Engineer: The target is a Roadblock/LAMTOR2 domain-containing protein from Acidithiobacillaceae: MSPERFHELTTQLHTASAQVEGTALISTDGAILYQEGETVADAGLIGIAGAAVMRLAEHIGSGLAECPAQEITIRCEKHAALFMPMGPGTLLMVVLPADADTRILAQPIMAFVEPQGAC
The starting antibody Fv, numbered sequentially along each chain, is: VH: EVKLVESGGGLVQPGGSLKLSCATSGFSLSRYYMYWVRQNSEKRLEWVAFINPYSNRIFYADIVKGRFTISRDNAKNTLYLQMSRLKSEDTAMYYCTRKRPIIIYEDNKPHLTQDWGQGTLVTVSA VL: DIQMTQTTSSLSASLGDRVTISCRASQDISRYLNWYQQKPDGTVKLLIFYASNLASGVPSRFSGSGSGTDYSLTISNLEQEDIATYFCQQYYTGTRTFGGGTKLEIL

Computed backbone of the complex, before any changes:
Amino acid sequence: MSPERFHELTTQLHTASAQVEGTALISTDGAILYQEGETVADAGLIGIAGAAVMRLAEHIGSGLAECPAQEITIRCEKHAALFMPMGPGTLLMVVLPADADTRILAQPIMAFVEPQGAC
Amino acid sequence: EVKLVESGGGLVQPGGSLKLSCATSGFSLSRYYMYWVRQNSEKRLEWVAFINPYSNRIFYADIVKGRFTISRDNAKNTLYLQMSRLKSEDTAMYYCTRKRPIIIYEDNKPHLTQDWGQGTLVTVSA
Amino acid sequence: DIQMTQTTSSLSASLGDRVTISCRASQDISRYLNWYQQKPDGTVKLLIFYASNLASGVPSRFSGSGSGTDYSLTISNLEQEDIATYFCQQYYTGTRTFGGGTKLEIL
Repeated sequence: MSPERFHELTTQLHTASAQVEGTALISTDGAILYQEGETVADAGLIGIAGAAVMRLAEHIGSGLAECPAQEITIRCEKHAALFMPMGPGTLLMVVLPADADTRILAQPIMAFVEPQGAC
Repeated sequence: EVKLVESGGGLVQPGGSLKLSCATSGFSLSRYYMYWVRQNSEKRLEWVAFINPYSNRIFYADIVKGRFTISRDNAKNTLYLQMSRLKSEDTAMYYCTRKRPIIIYEDNKPHLTQDWGQGTLVTVSA
Repeated sequence: DIQMTQTTSSLSASLGDRVTISCRASQDISRYLNWYQQKPDGTVKLLIFYASNLASGVPSRFSGSGSGTDYSLTISNLEQEDIATYFCQQYYTGTRTFGGGTKLEIL
């Protein structure tokens, strides 16, 4: 994904929800590729942790429904982070307030990756 | 040639109002996070207000909340600060600043720029 | 609000010296800290973001370090153009408070 296409996706998410605080594109190895938002996130820790959690969730999803997991939401006291696969070796992270509905972003994000078969 | 030019400062009595403008050129304002920052006579810097590119996330420093309103007109490449119920403590040089919307990592190091205007002086005095 | 303290308000040094300017936060700010340079003519420039990353166009003689509550800006091989006041700023919270500044003078 190019920086321009990442910015286009980010713009659509911010327009869809005023709650979007920021976005990052992360490699599945945990490196931050691009980041946009109100603050610079702690790239090292969040990237590594998010990539690891997503790999575990893919195994669980495959076992439950014979499909990889399509999303994870982690909610903390003040913030939530939505993680979604974006293609080979890449993961999108979206930061929102803890009470935000992250499911409203899933369909717009999926439009940027590729249509996936039903599970 | 990025330019940020503040205007609208001046002398005003306590309780008065002013509207500051920041005229921008050399970049697309619609892509940038924008801030107002002020510096008082004691040289202390204070963050005042923040607005995202879409005008749907706006924050204020507690000491100005309810009295100041930040806004932007992306079509006119202009950022605004509407100030009301001004106090002597609001006397300062007011700067607008921009922050790049995307941080790109090169060699595992992020790359960021932030630019400030020259400022406009606001004096609140009886 | 998170208070940012720069205990040294003024500092004198010679050309070619190495100086360190300290900044302490009233709570852990997880490296969400900027350093700014304000020249005597009033112009302000971002030097360091996220505690240790150089902003675009900033000479490599500037460096930042720290974590938790304690942060520092180091200037090596001081030059005449480094006469300025240096401010830290936290952006861990939306309030984005600044330190009181450290004025650097060159003898």

Analyst: All structures and binding effects here are predicted from modelled interfaces, not measured.

Engineer: Is heavy R31→Y + light Y32→T a favourable change?

Analyst: No, it is predicted to be unfavourable. In the starting design, our reference, heavy R31 rests against target H7 and light Y32 hydrogen-bonds to the backbone of target D42. Threonine may be too short for that bond, but the variant has no reliable pose, and either edit could be responsible.

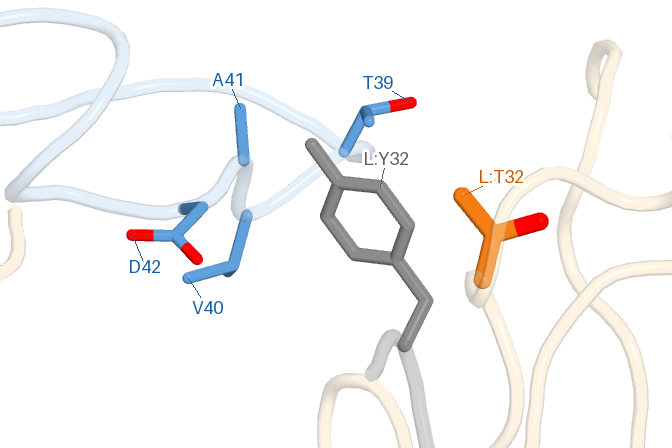
Light Y32→T near target T39, V40, A41 and D42, with the old side chain gray, the new one orange and target residues blue. Each close-up shows one of several predicted models, with close polar atoms joined by dashes; a bond that most other predictions lack is treated as absent in the text.

Engineer: Does heavy Y35→F + F50→S leave binding unchanged?

Analyst: No, predicted binding goes down. Heavy F50 lies against target E38, which heavy Y35 only grazes. Losing the F50 ring is a plausible cause, though the edits come together and the new contacts are uncertain.

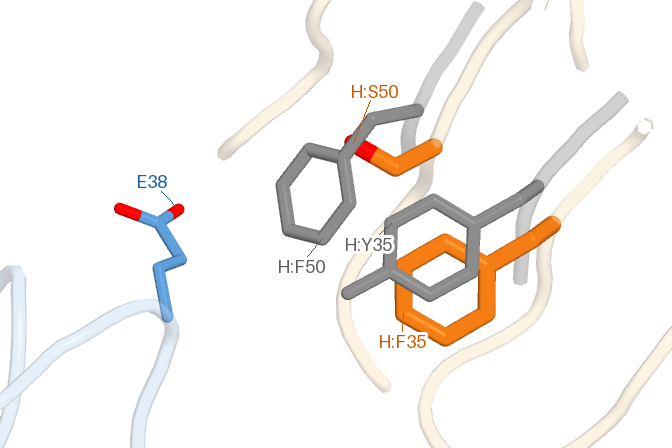
Heavy F50→S and Y35→F beside target E38.

Engineer: Light Y32→R + Y50→F: good idea or bad?

Analyst: Neither, really. Predicted binding holds steady. Light residue 32 moves its hydrogen bond from the backbone of target D42 to that of V40. Light F50 keeps the tyrosine's contacts with target V40 and D42 and adds A41, so the hydroxyl looks dispensable in this pairing. The reference stays.

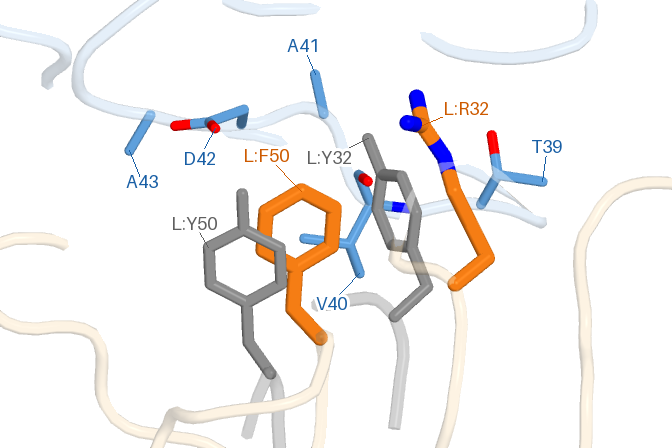
Light Y50→F and Y32→R along target T39 to A43.

Engineer: Suppose heavy Y33→R + R57→K + I103→Q + Y105→F were present. Would this be a poorer binder?

Analyst: Yes, a far poorer one by prediction. In the reference, heavy Y33 covers target G37 and E38, while heavy R57 forms salt bridges with target E21 and E38. Heavy I103 pairs backbones with target Q35, and heavy Y105 hydrogen-bonds to that same residue. With all of these altered and no dependable pose, the blame can't be divided.

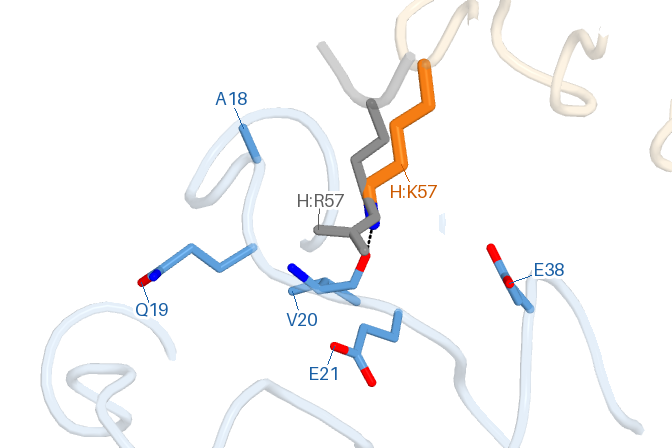
Heavy R57→K near target A18, E21 and E38.

Engineer: What's the binding outcome of heavy Y54→F?

Analyst: A large predicted reduction. This CDR-H2 tyrosine sits on target T11 and H14, in a helix. Only its hydroxyl is removed, which suggests that group matters beside these polar residues. The reference shows no hydrogen bond from it, though, and the variant can't be placed confidently, so the contacts don't explain the drop.

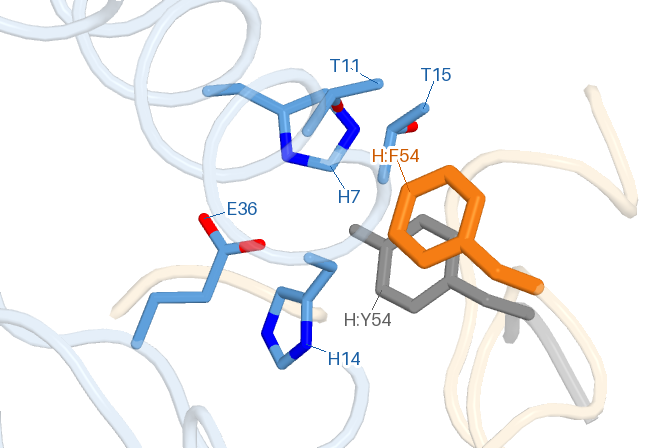
Heavy Y54→F near target H7, T11 and H14.

Engineer: Does heavy N56→H + Y105→H make the binder stick better?

Analyst: No, it makes predicted binding much worse. Heavy N56 hydrogen-bonds to the backbone of target H14 and touches A18; heavy Y105 lies on target I32 and A43. Histidine may be too bulky for the first site or too polar for the second, but no trustworthy pose emerges to tell us.

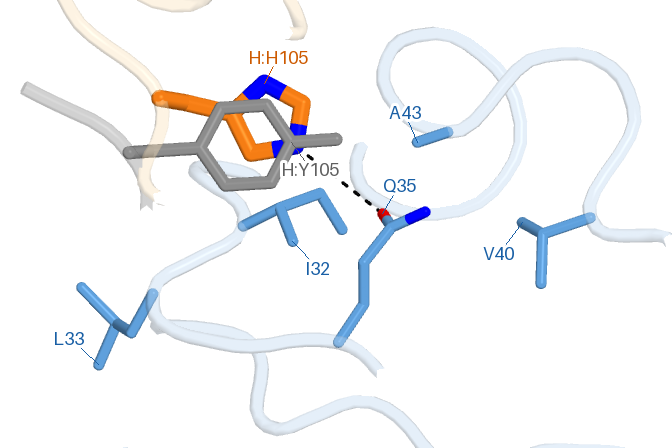
Heavy Y105→H near target I32, L33, Q35 and A43.

Engineer: Is heavy S30→D + R31→P + Y35→F + P101→A favourable?

Analyst: Yes, the prediction is favourable, and this becomes the reference. Heavy D30 gains a hydrogen bond from its backbone to target H7, which heavy P31 still touches. Heavy F35 grazes target E38 as before, and heavy A101 has a lighter hold on target E36 than the proline. Elsewhere, heavy Y54 bonds to target T10 and heavy K99 forms a salt bridge with target E38, while heavy N56 and R57 leave target A18. No single edit can take the credit.

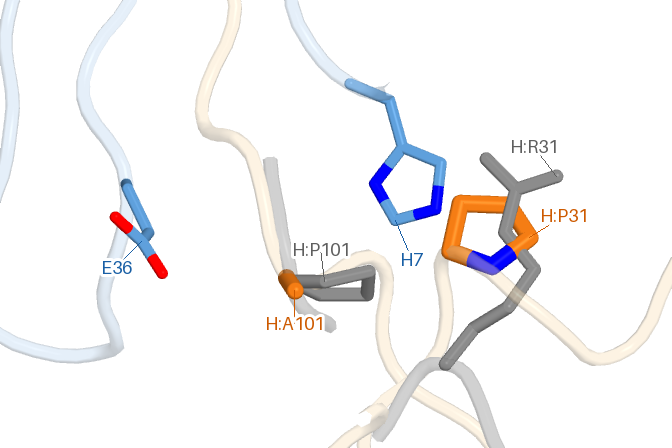
Heavy P101→A and R31→P with target E36 and H7.

Engineer: Does heavy Y105→N leave binding unchanged?

Analyst: No, predicted binding falls sharply. This CDR-H3 tyrosine covers target I32, L33 and A43, pairs backbones with L33 and hydrogen-bonds to Q35. Asparagine keeps no steady contact, and the pose shifts. The hydrophobic patch seems to need a large ring, and the earlier losses involving phenylalanine and histidine are compatible with a preference for tyrosine itself.

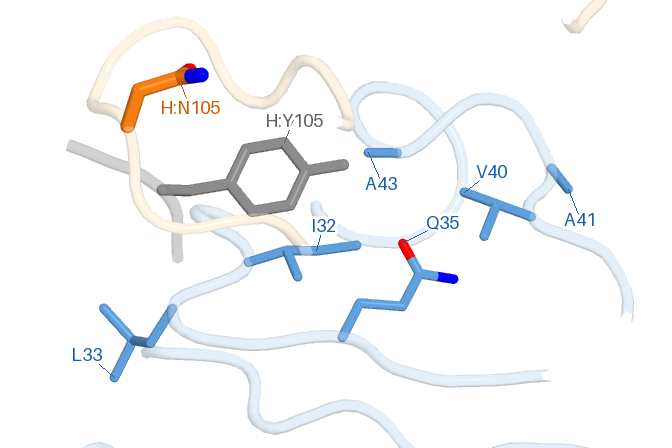
Heavy Y105→N near target I32, L33, Q35 and A43.

Engineer: Heavy I102→S: good idea or bad?

Analyst: Bad idea by prediction; binding drops. The isoleucine nestles among target F6, H7, Y34 and E36. Serine keeps F6 and hydrogen-bonds to E36, but lets go of H7 and Y34. A polar bond apparently can't replace nonpolar bulk between these rings.

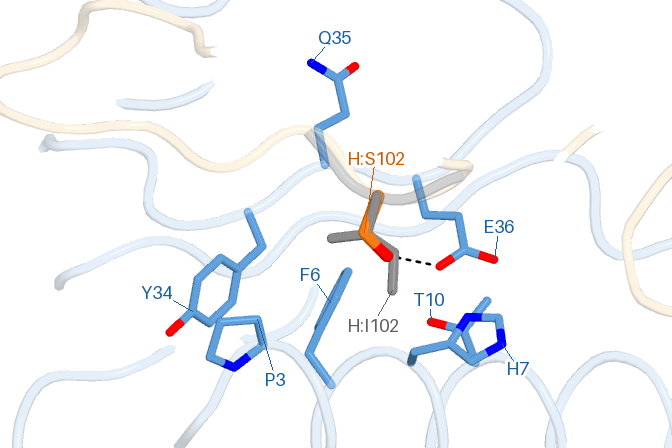
Heavy I102→S among target F6, H7, Y34 and E36.

Engineer: Suppose light Y32→R were present alone. Would this be a poorer binder?

Analyst: No, it is expected to be about as good as before. In this reference the tyrosine only brushes target T39 and V40. Arginine touches T39 and hydrogen-bonds to the backbones of target E38 and T39, perhaps too near solvent to add much. It isn't carried forward.

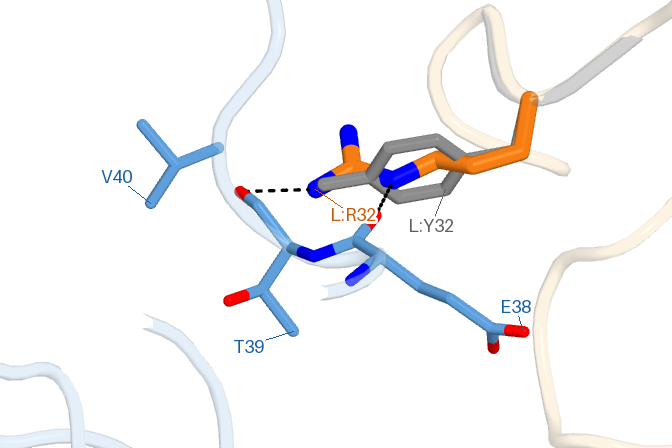
Light Y32→R near target E38, T39 and V40, with the old binder laid onto the new pose.

Engineer: What's the outcome of heavy I104→L + light Y91→L?

Analyst: No meaningful predicted shift. Heavy L104 keeps target Y34 but loses P3, and light L91 gives up target E38 and hardly reaches T39. Heavy N56 and R57 regain target A18, while the salt bridges from heavy K99 and light R96 to target E38 disappear. The gains and losses may cancel, and the reference stands.

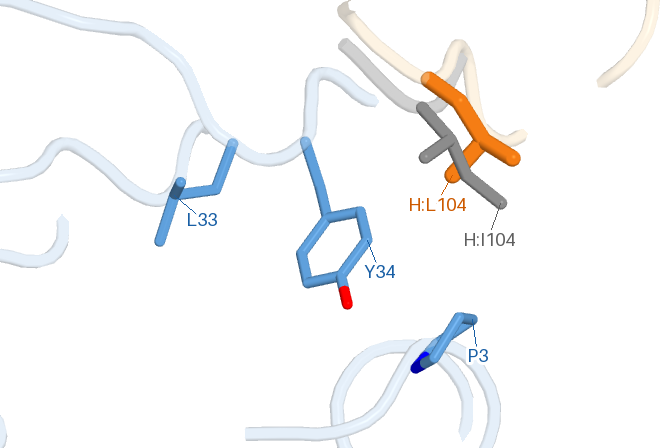
Heavy I104→L near target P3, L33 and Y34.

Engineer: Does heavy P31→R make the binder stick better?

Analyst: Yes, it improves predicted binding and gives us a new reference. The restored arginine still rests on target H7 and adds a salt bridge to target E4, which proline can't make. Heavy Y54 also switches its hydrogen bond from target T10 to T11, and heavy K99 loses its bridge to target E38. The charge pairing may help, although the starting design has this arginine without it.

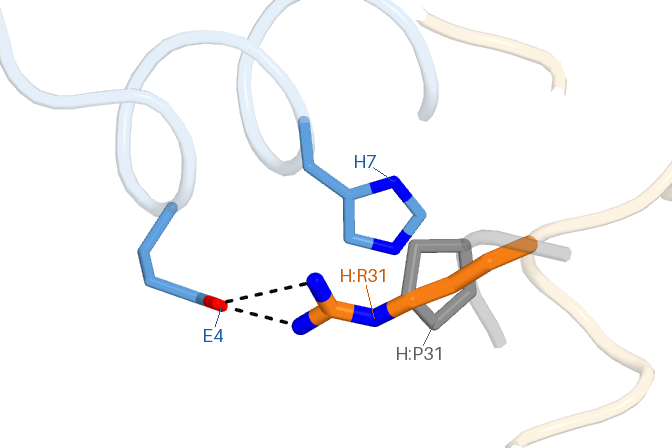
Heavy P31→R beside target E4 and H7.

Engineer: Is heavy Y54→H + I103→E + light Y32→W + Y50→W favourable?

Analyst: No, it is predicted to be strongly unfavourable. Heavy I103 lies on target V40, where glutamate would bring negative charge to an already acidic loop. The tryptophans could crowd target T39, A41 and D42, and histidine could lose heavy Y54's bond to target T11. Without a credible pose, these remain guesses.

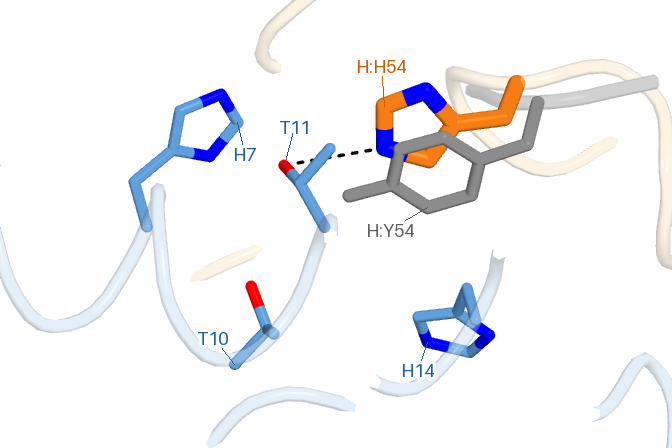
Heavy Y54→H near target H7, T10, T11 and H14.

Engineer: Does heavy K99→N leave binding unchanged?

Analyst: No, modelled binding goes down. The lysine hydrogen-bonds to the backbone of target G37, while asparagine makes no lasting contact. Heavy I102 and Y105 also slip off target Y34. Reach and positive charge probably both count beside target E36 and E38.

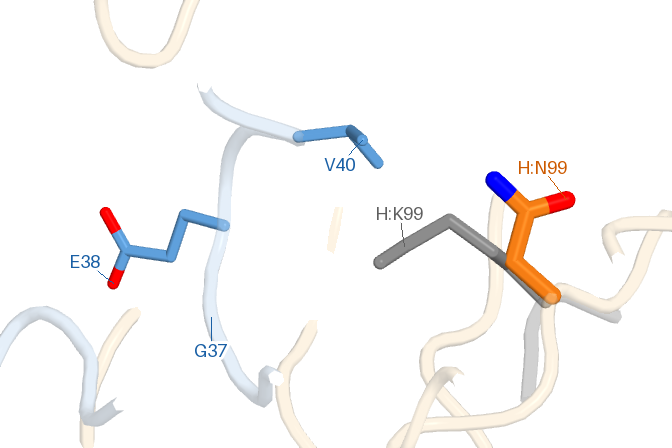
Heavy K99→N near target G37, E38 and V40.

Engineer: Heavy Y54→H alone: good idea or bad?

Analyst: Bad idea; predicted binding drops. Histidine stays against target T11 and H14 but loses the hydrogen bond to T11, and heavy K99's bond to target G37 goes too. Together with the phenylalanine result, this suggests the site wants both a ring and a far-reaching hydroxyl.

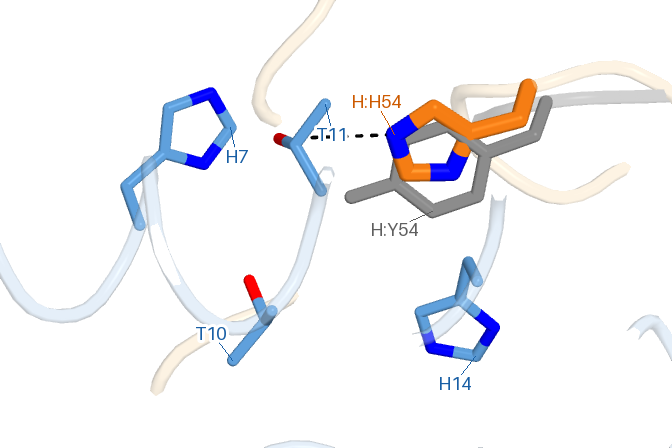
Heavy Y54→H beside target T10, T11 and H14.

Engineer: Suppose heavy K99→R + D107→N were present. Would this be a poorer binder?

Analyst: No, a better one by prediction, so both edits are kept. Heavy R99 hydrogen-bonds to the backbones of target G37 and E38 and lies against V40, where lysine bonds only to G37. Heavy residue 107 has no steady contact either way, though removing its negative charge might suit this acidic surface. Arginine's broader head is the likelier cause, but the edits aren't separated.

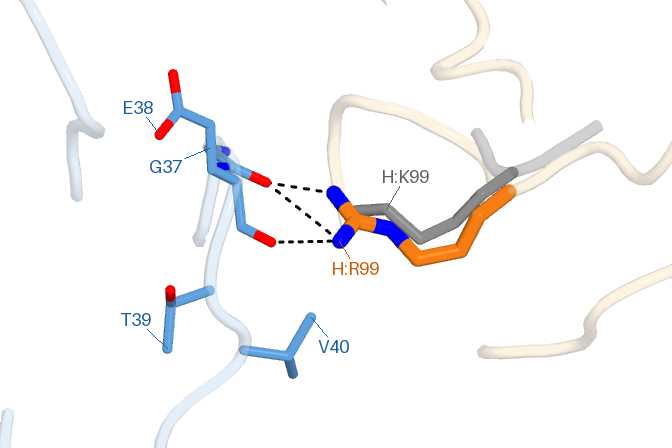
Heavy K99→R along target G37, E38, T39 and V40.

Engineer: Which design is best overall?

Analyst: This latest reference, which has a confident modelled interface and is predicted to bind far better than the start. It carries heavy S30→D + Y35→F + K99→R + P101→A + D107→N: VH: EVKLVESGGGLVQPGGSLKLSCATSGFSLDRYYMFWVRQNSEKRLEWVAFINPYSNRIFYADIVKGRFTISRDNAKNTLYLQMSRLKSEDTAMYYCTRRRAIIIYENNKPHLTQDWGQGTLVTVSA VL: DIQMTQTTSSLSASLGDRVTISCRASQDISRYLNWYQQKPDGTVKLLIFYASNLASGVPSRFSGSGSGTDYSLTISNLEQEDIATYFCQQYYTGTRTFGGGTKLEIL

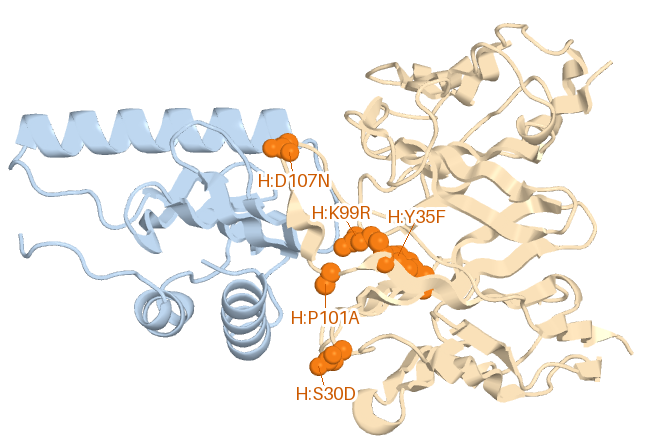
The whole final complex, with the target pale blue, the binder pale orange and side chains that differ from the start as orange spheres.

Engineer: What does this target want from a binder?

Analyst: The predictions favour a CDR-H3 that pairs backbones with target L33 and Q35, with tyrosine at heavy 105 over target I32 and A43 and nonpolar bulk at heavy 102 against target F6 and Y34. On the target helix, they favour tyrosine at heavy 54 beside T11 and H14, and arginine over proline at heavy 31 beside H7. The acidic target loop around E38 suits long, positive side chains, as at heavy 57 and 99, flanked by rings at heavy 33 and 50, though of these only position 99 is varied alone.

Light 32 accepts arginine, and light 50, light 91 and heavy 104 tolerate some nonpolar swaps in combination. The predictions argue against small polar residues at heavy 99, 102 and 105, and against phenylalanine or histidine at heavy 54.